Reading an interface one mutation at a time: a minibinder against a DUF4145 protein

The target is a DUF4145 domain-containing protein from the bacterial family Erythrobacteraceae, and the sequence used here may be just one domain of it. DUF stands for "domain of unknown function". The binder is a 92-residue helical minibinder. Everything below is computed, not measured: the complexes are models, and the binding effects are predictions calculated from those modelled interfaces.

Target sequence: MAIPEDLPPNIERFYLQGLENLAGQRWDAAGAMFRKTLDVATKLLDPENKKKNLFRRIEGLVASGLLTEAMGEWSHEIRLDGNDAVHDEEPETQEDGVAIQKFTEAFVRYSFSLPSLVAQNRAKRIEQDG
Starting binder sequence: SELEKVLAKIKEVLGDSEDSKKFAELVKKIEDAKNGLIAYARENGTNDAGVIEAIADVFMAAVAEAVENGVKPDELEDYFEAVERLLRRAAR

Co-folded model of the target and the binder:
């Protein structure tokens, strides 16, 4: 899988750990690392909601316009909280790990890779004009 | 729809320029891929259509943001390819 570009180093490290565990078929560990990626990323993007759970932090980012409504709706379809009593009784499946990987990839590409691309292009044009 | 919104944004910012046409082509490619993958998911009895639509909508929003900020279509090509791969993986 291609690595999203221009991620903050700690976010990239957790994401890569998620991918490594997914490839190793360690679904619980993969899910934990992708949730950690989202945990750190959402707190960086909106530190005022750092005490709320991950799901509420994603809702806050949607409300402020930092995430799309489509991502907010998508977050309802995936297992974002690893301490759910149902999940405590049943291990994460491949389907669980793949689902959260897809969401996390879209999230970091939209929230970090895209803004970095925009910033790089803006800087290029200022240097060329000026 | 997200498709209508992004096409309107492209026209609003870029008019009938070559860049407008190139962005519209990227958007159309994702829309066509989305529709084909949703049809495949329905024929195979999977419930992936919502995720496929969400990924496509995220891409549409990304194009609108790119257009608004003066990004050129060729500068978005790697991003497009990454999202297209993600979209196709969503159908498996």
């Amino acid at each position: 899988m291609a690595i999203p570009e221009d991620l903050p180093p700690n976010i990239e490290r957790f994401y890569l750990q998620g991918l490594e565990n997914l490839a190793g078929q360690r679904w619980d560990a993969a899910g934990a690392m992708f949730r950690k990626t989202l945990d750190v990323a959402t707190k960086l993007l909106d530190p005022e909601n750092k005490k709320k759970n991950l799901f509420r932090r994603i809702e806050g980012l949607v409300a402020s316009g930092l995430l799309t409504e489509a991502m907010g709706e998508w977050s309802h379809e995936i297992r974002l909280d690893g301490n759910d009593a149902v999940h405590d009784e049943e291990p994460e499946t491949q389907e669980d790990g793949v689902a959260i990987q897809k969401f996390t990839e879209a999230f970091v590409r939209y929230s970090f890779s895209l803004p970095s691309l925009v910033a790089q292009n803006r800087a290029k044009r200022i240097e060329q004009d000026g | 729809s997200e498709l209508e919104k992004v096409l309107a944004k492209i026209k609003e910012v870029l008019g009938d320029s070559e860049d407008s046409k190139k962005f519209a082509e990227l958007v159309k490619k994702i829309e066509d891929a989305k529709n084909g993958l949703i049809a495949y998911a329905r024929e195979n009895g999977t419930n992936d259509a919502g995720v496929i639509e969400a990924i496509a909508d995220v891409f549409m929003a990304a194009v609108a943001e790119a257009v608004e900020n003066g990004v050129k279509p060729d500068e978005l090509e790697d991003y497009f390819e990454a999202v297209e791969r993600l979209l196709r993986r969503a159908a498996r």

The site on the target is mostly helical. W74 and Y110 offer aromatic surface, M71, L114, P115, L117 and V118 add greasy patches, and K102, E105 and R109 bring charge. The starting binder meets it with helices 3 and 4. On helix 3, V51, A54 and I55 lie against W74, while V58, A61 and A62 line up near Y110. On helix 4, Y79 covers R109 and L114, L86 sits by K102, E105 and A106, and R89 pairs with E105. Each design below changes the baseline, meaning the best design so far.

Q: Binder residue E65, on helix 3, rests against target L114. What does E65R do?
A: E65R is predicted to bind more tightly, and it becomes the new baseline. The arginine keeps the L114 contact and adds P115. A likely reason is reach, since arginine's longer side chain can cover more of this greasy patch.

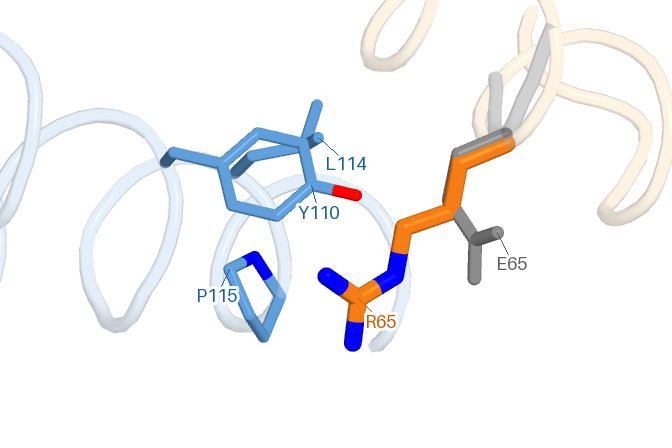
Close-up of E65R, with the old side chain in gray, the new one in orange and target residues Y110, L114 and P115 in blue. Only one of the repeated predictions is pictured each time, with dashes for its possible hydrogen bonds; the text follows the consensus of the predictions, so the two can differ.

Q: What if three positions change together: A61L on helix 3, with E75Y and Y79M on helix 4?
A: This triple design is predicted to bind far more weakly, so the baseline stays. Before, A61 touched T68, E75 hydrogen-bonded to N121, and Y79 covered R109 and L114. The model cannot place the three replacements with confidence. Losing the E75 hydrogen bond and the Y79 ring may both hurt, but the mutations cannot be told apart here.

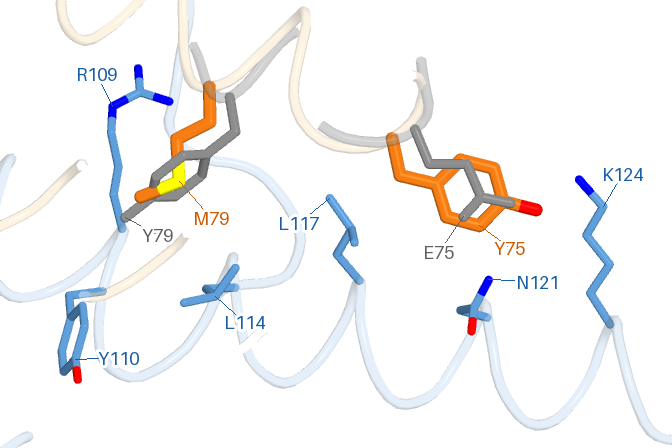
E75Y and Y79M laid onto the earlier design's pose, near target residues R109, Y110, L114, L117, N121 and K124.

Q: A62 is a small helix 3 residue against target Y110. Does A62V, a slightly larger side chain, suit the spot?
A: The calculation strongly disfavors A62V, and the baseline is kept. The alanine's contact with Y110 gives way to a valine with no reliable placement. The likely problem is size: there may be little spare room beside that ring.

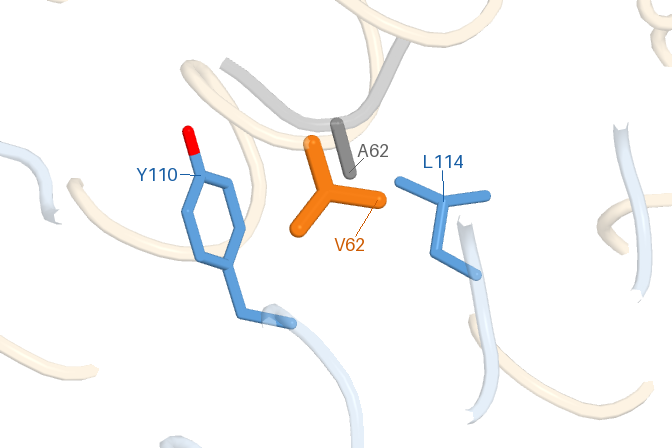
Close-up of A62V, with target residues Y110 and L114.

Q: S17 sits in a binder loop with no lasting contact to the target. What does S17D change?
A: Essentially nothing: the modelled interaction is about as strong as before, and the baseline is unchanged. Neither serine nor aspartate touches the target steadily, so the added negative charge probably has little to act on.

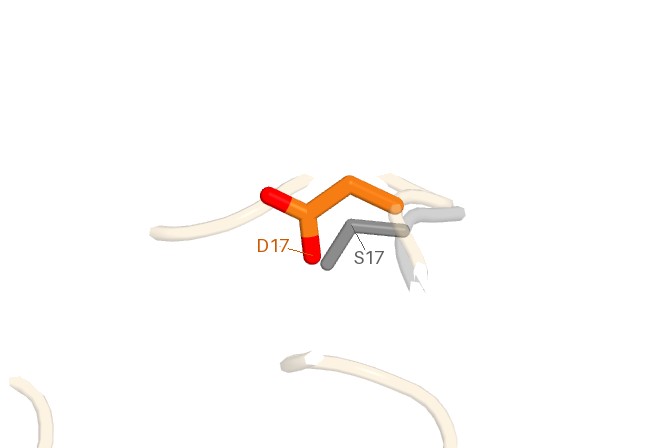
Close-up of S17D, where no target residue is close enough to be drawn.

Q: Back at A62, could A62Y stack a ring near target Y110?
A: A62Y makes the modelled interaction far weaker, and the baseline stands. The small alanine had a clear contact with Y110, whereas the tyrosine has no dependable pose. Tyrosine is much bulkier, so crowding is again the simplest inference.

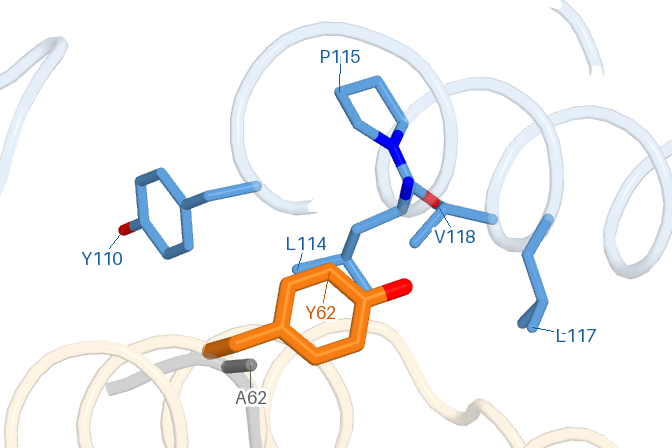
A62Y laid onto the earlier design's pose, near target residues Y110, L114, P115, L117 and V118.

Q: V58, on helix 3, touches target M71 and Y110. What happens with V58Q, a polar side chain?
A: V58Q is predicted to bind more tightly and becomes the new baseline. The glutamine keeps Y110 but gives up M71, while nearby A54 gains a contact with A70. That exchange does not clearly explain the gain.

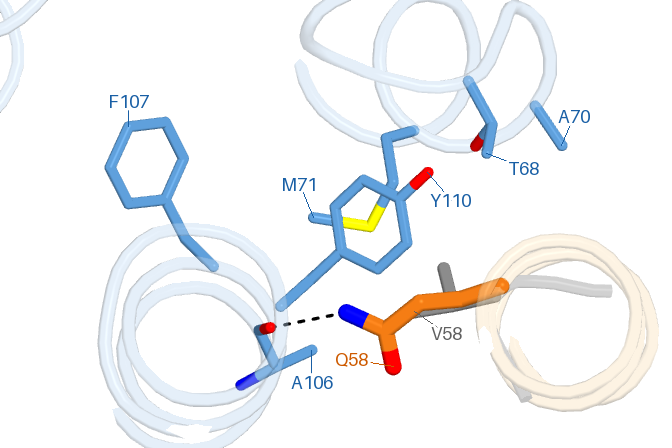
Close-up of V58Q, with target residues T68, A70, M71, A106, F107 and Y110.

Q: D57, on helix 3, sits against target A70. Does D57E, with the same charge on a longer side chain, behave the same?
A: No. D57E is predicted to bind far more weakly, and the baseline is retained. The binder's modelled pose shifts, and the contact with A70 all but disappears. Since the charge is unchanged, the extra length is the likelier culprit.

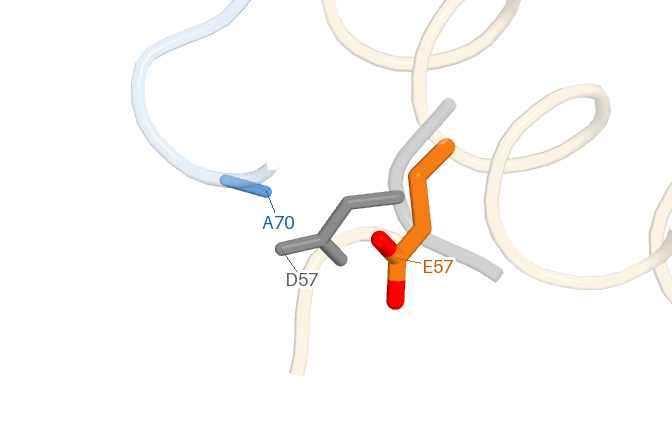
Close-up of D57E, with target residue A70.

Q: E75, on helix 4, hydrogen-bonds to target N121 and forms a salt bridge with K124. What does E75L do?
A: The calculation disfavors E75L, so the baseline holds. Leucine still rests against N121, and the backbone of G70 gains a hydrogen bond to that same residue. Both of the glutamate's polar links are gone, though, and losing its charge pairing with K124 probably costs something.

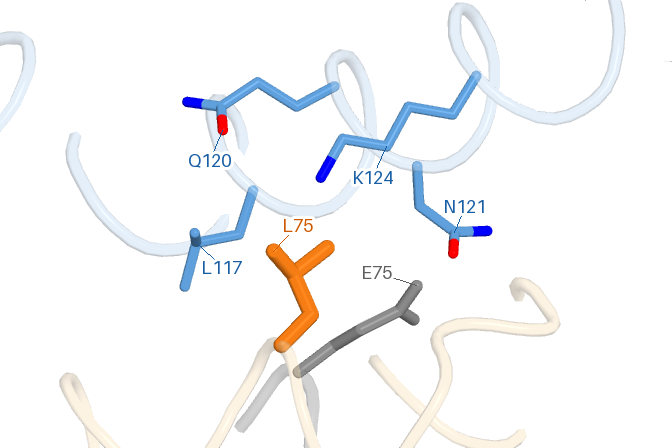
Close-up of E75L, with target residues L117, Q120, N121 and K124.

Q: What about Q58F on helix 3 together with L76M and L86N on helix 4?
A: This combination is predicted to bind far more weakly, and the baseline remains. Q58 had touched Y110, L76 only grazed L114 and L117, and L86 covered K102, E105 and A106. None of the new side chains is placed with confidence. Swapping greasy L86 for polar asparagine may contribute, but the blame cannot be divided.

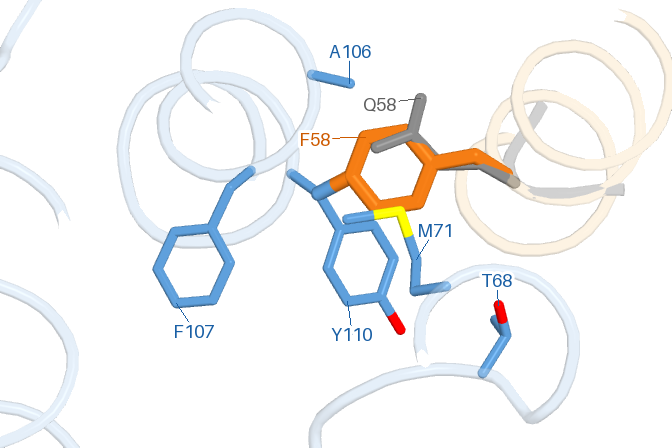
Close-up of Q58F, with target residues T68, M71, A106, F107 and Y110.

Q: Now L26M on helix 2, Q58I on helix 3 and E75L on helix 4 are combined. How does this design fare?
A: The modelled interaction gets stronger, and this triple becomes the new baseline. I58 reaches M71, W74 and Y110, where Q58 touched only Y110. L75 trades its polar links for contacts with L117 and N121, and the G70 backbone now hydrogen-bonds to N121. A54 loses A70, N69 loses its hydrogen bond to R122, and residue 26 has no steady target contact either way. The broader greasy contact at 58 may help, but no single mutation can take the credit, and E75L alone did worse on the previous baseline.

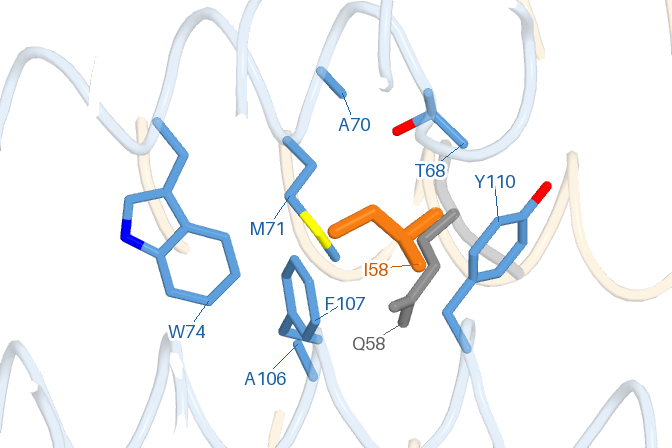
Close-up of Q58I, with target residues T68, A70, M71, W74, A106, F107 and Y110.

Q: What do I58E and R65D on helix 3 do alongside A82I on helix 4?
A: The calculation strongly disfavors this trio, and the baseline stays put. I58 had its three contacts, R65 hydrogen-bonded to Y110 and covered L114, and A82 lay against R109. None of the replacements has a trustworthy placement. A negative charge at 58, among greasy and aromatic target residues, is a plausible liability, though the trio does not isolate it.

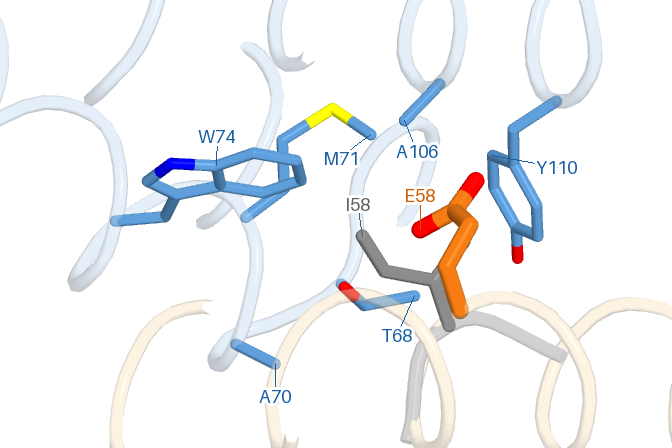
I58E laid onto the earlier design's pose, near target residues T68, A70, M71, W74, A106 and Y110.

Q: Next come R65M on helix 3, V71S in the following loop and L76Y on helix 4. What is the result?
A: The trio is predicted to bind far more weakly, leaving the baseline as it was. R65 had a hydrogen bond to Y110, which methionine's side chain is poorly suited to replace. V71 had greasy contact with V118 and also touched N121, and serine is smaller and polar. L76 contributed little. With no confident placement for any of them, the causes stay tangled.

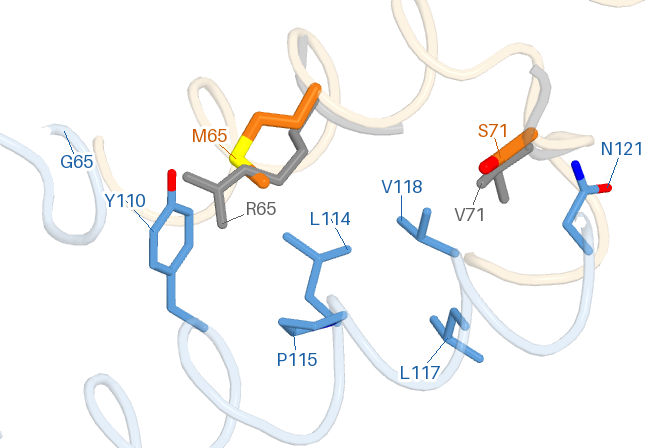
R65M and V71S laid onto the earlier design's pose, near target residues G65, Y110, L114, P115, L117, V118 and N121.

Q: K72 is a loop residue that just reaches target N121. Does K72I matter?
A: Hardly: the calculation neither favors nor disfavors K72I by any real margin, and the baseline is kept. Both side chains only brush N121, so the position probably sits too far out to matter much.

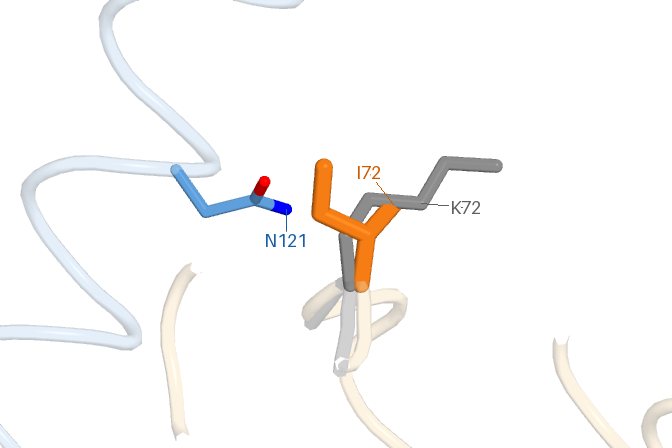
Close-up of K72I, with target residue N121.

Q: A61, on helix 3, faces target Y110. What does the long, charged side chain of A61R bring?
A: A61R is predicted to bind far more weakly, so the baseline survives. On paper it gains, keeping Y110 and adding T68, while A54 picks up A70. The contacts do not explain the loss, though a large side chain may strain a close fit.

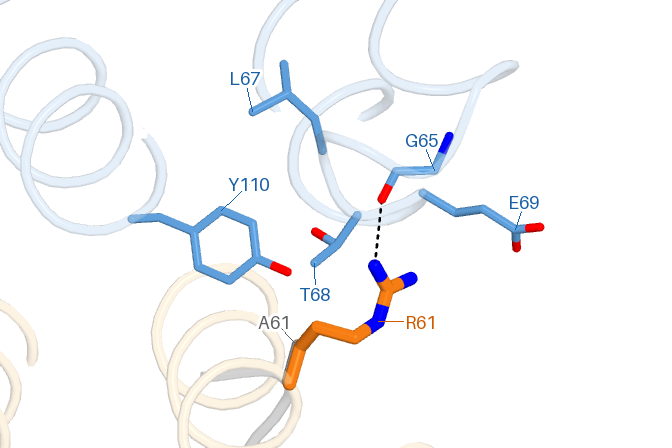
Close-up of A61R, with target residues G65, L67, T68, E69 and Y110.

Q: And A61L on its own, greasy rather than charged?
A: The modelled interaction gets far weaker here too, and the baseline does not move. Leucine touches T68 but loses Y110, even as A54 gains A70. Arginine and leucine share bulk rather than charge, so size looks like the common problem.

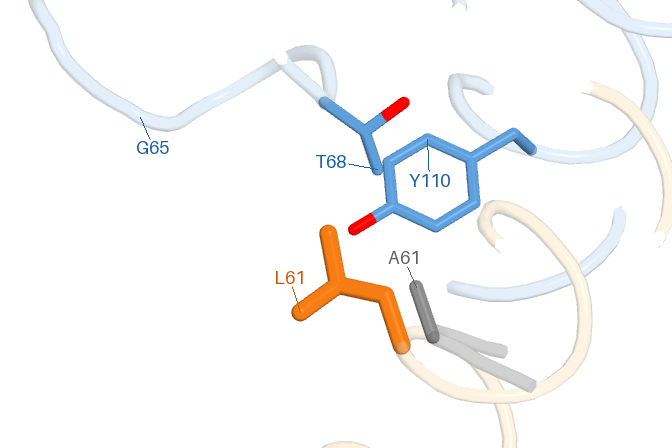
Close-up of A61L, with target residues G65, T68 and Y110.

Q: A90, near the end of helix 4, just grazes target K102. Does A90E, with its opposite charge, help?
A: The calculation strongly disfavors A90E, and the baseline stands. The glutamate does form a salt bridge with K102, and R85 forms one with E105. But R85 also comes near like-charged R109, A62 loses L114, L75 loses N121, and L86 loses A106. The new charge pairs seem not to repay what slips elsewhere.

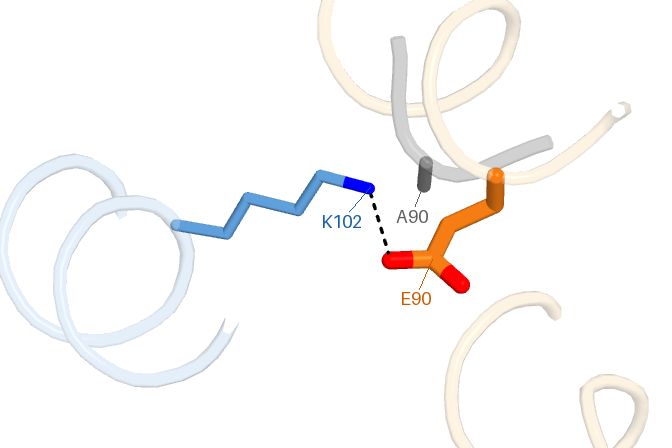
Close-up of A90E, with target residue K102.

Q: What if R65L on helix 3 is joined by L75T and Y79N on helix 4?
A: This design is predicted to bind far more weakly, and the baseline holds. R65 had its hydrogen bond to Y110, L75 lay against L117 and N121, and Y79 covered R109 and L114. The model gives no reliable position for the new side chains. Less greasy surface on helix 4 may matter, but the three effects cannot be separated.

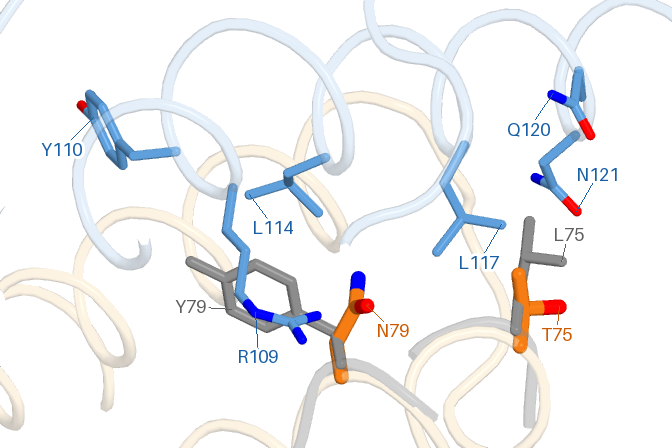
Close-up of Y79N and L75T, with target residues R109, Y110, L114, L117, Q120 and N121.

Q: How do A54Y on helix 3, V71I in the loop and L75M on helix 4 perform together?
A: Poorly: the trio makes the modelled interaction far weaker, and the baseline is unchanged. A54 had rested against W74, V71 against V118 and N121, and L75 against L117 and N121. No replacement is placed with confidence. Tyrosine at 54 is the largest change in size and so a reasonable suspect, but not a proven one.

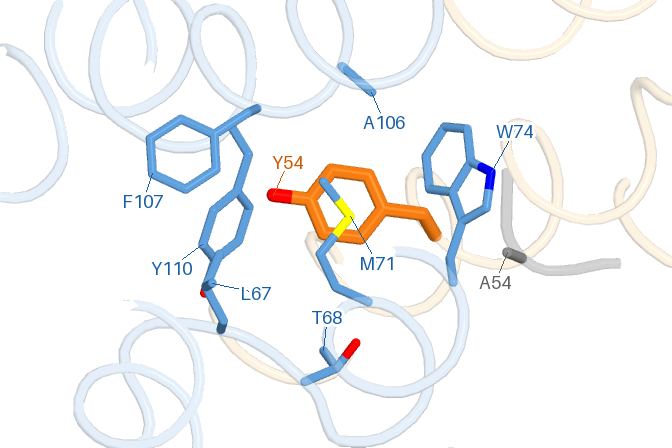
Close-up of A54Y, with target residues L67, T68, M71, W74, A106, F107 and Y110.

Q: L86, on helix 4, sits against target K102, E105 and A106. Can the larger, aromatic L86Y replace it?
A: L86Y is predicted to bind far more weakly, so the baseline is kept. Leucine's three contacts give way to a tyrosine the model cannot settle. Its ring and hydroxyl probably fit this spot less well than a compact greasy side chain.

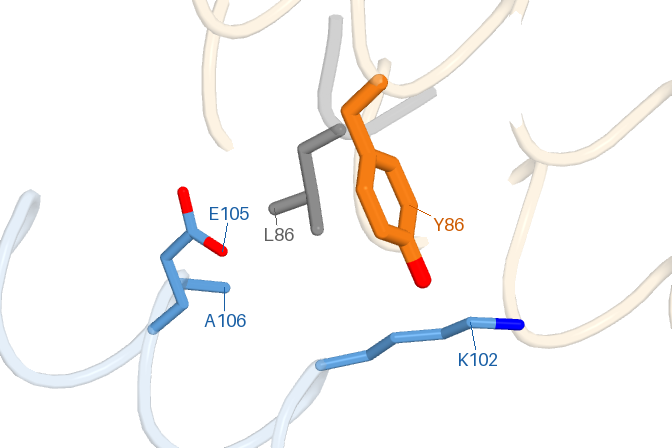
L86Y laid onto the earlier design's pose, near target residues K102, E105 and A106.

The best design overall is therefore the one carrying L26M, V58I, E65R and E75L relative to the start, and it is predicted to bind far more tightly than the starting binder.

Final binder sequence: SELEKVLAKIKEVLGDSEDSKKFAEMVKKIEDAKNGLIAYARENGTNDAGVIEAIADIFMAAVARAVENGVKPDLLEDYFEAVERLLRRAAR

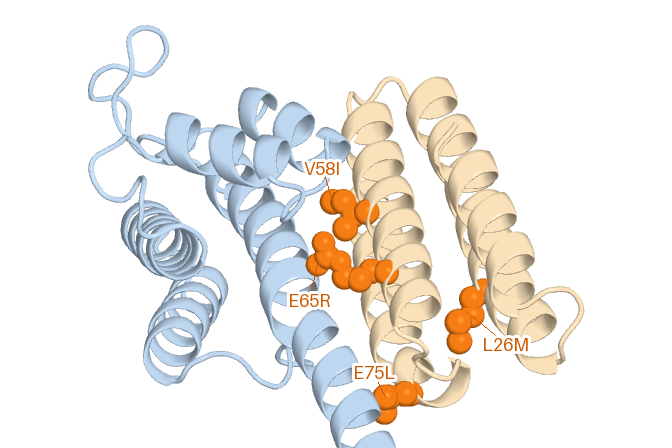
The whole final complex, with the target in pale blue, the binder in pale orange and the side chains that differ from the start as orange spheres.

What does this target want from a binder? The predictions favor a helix 3 that lies close to W74 and Y110. Positions 61 and 62 should stay alanine, as every larger side chain tried there alone fares far worse. Position 57 should stay aspartate, since even glutamate is heavily disfavored. Position 58 is subtler: glutamine beats valine on its own, and isoleucine belongs to the best design, but only as part of a trio. At 65, arginine beats glutamate, while aspartate, methionine and leucine appear only in failed combinations.

On helix 4, the predictions favor leucine at 86 over tyrosine. Leucine at 75 depends on its surroundings, losing alone beside Q58 but winning in the trio with I58. Y79, with its contacts to R109 and L114, looks worth keeping, though it was only ever changed alongside other residues.

The things to avoid are bulk at the tight alanines and new charge pairs bought at the expense of existing contacts, as A90E suggests. Positions 17 and 72 barely affect the prediction, so they are poor places to look for gains. Whether any of these designs truly binds remains a question for experiment.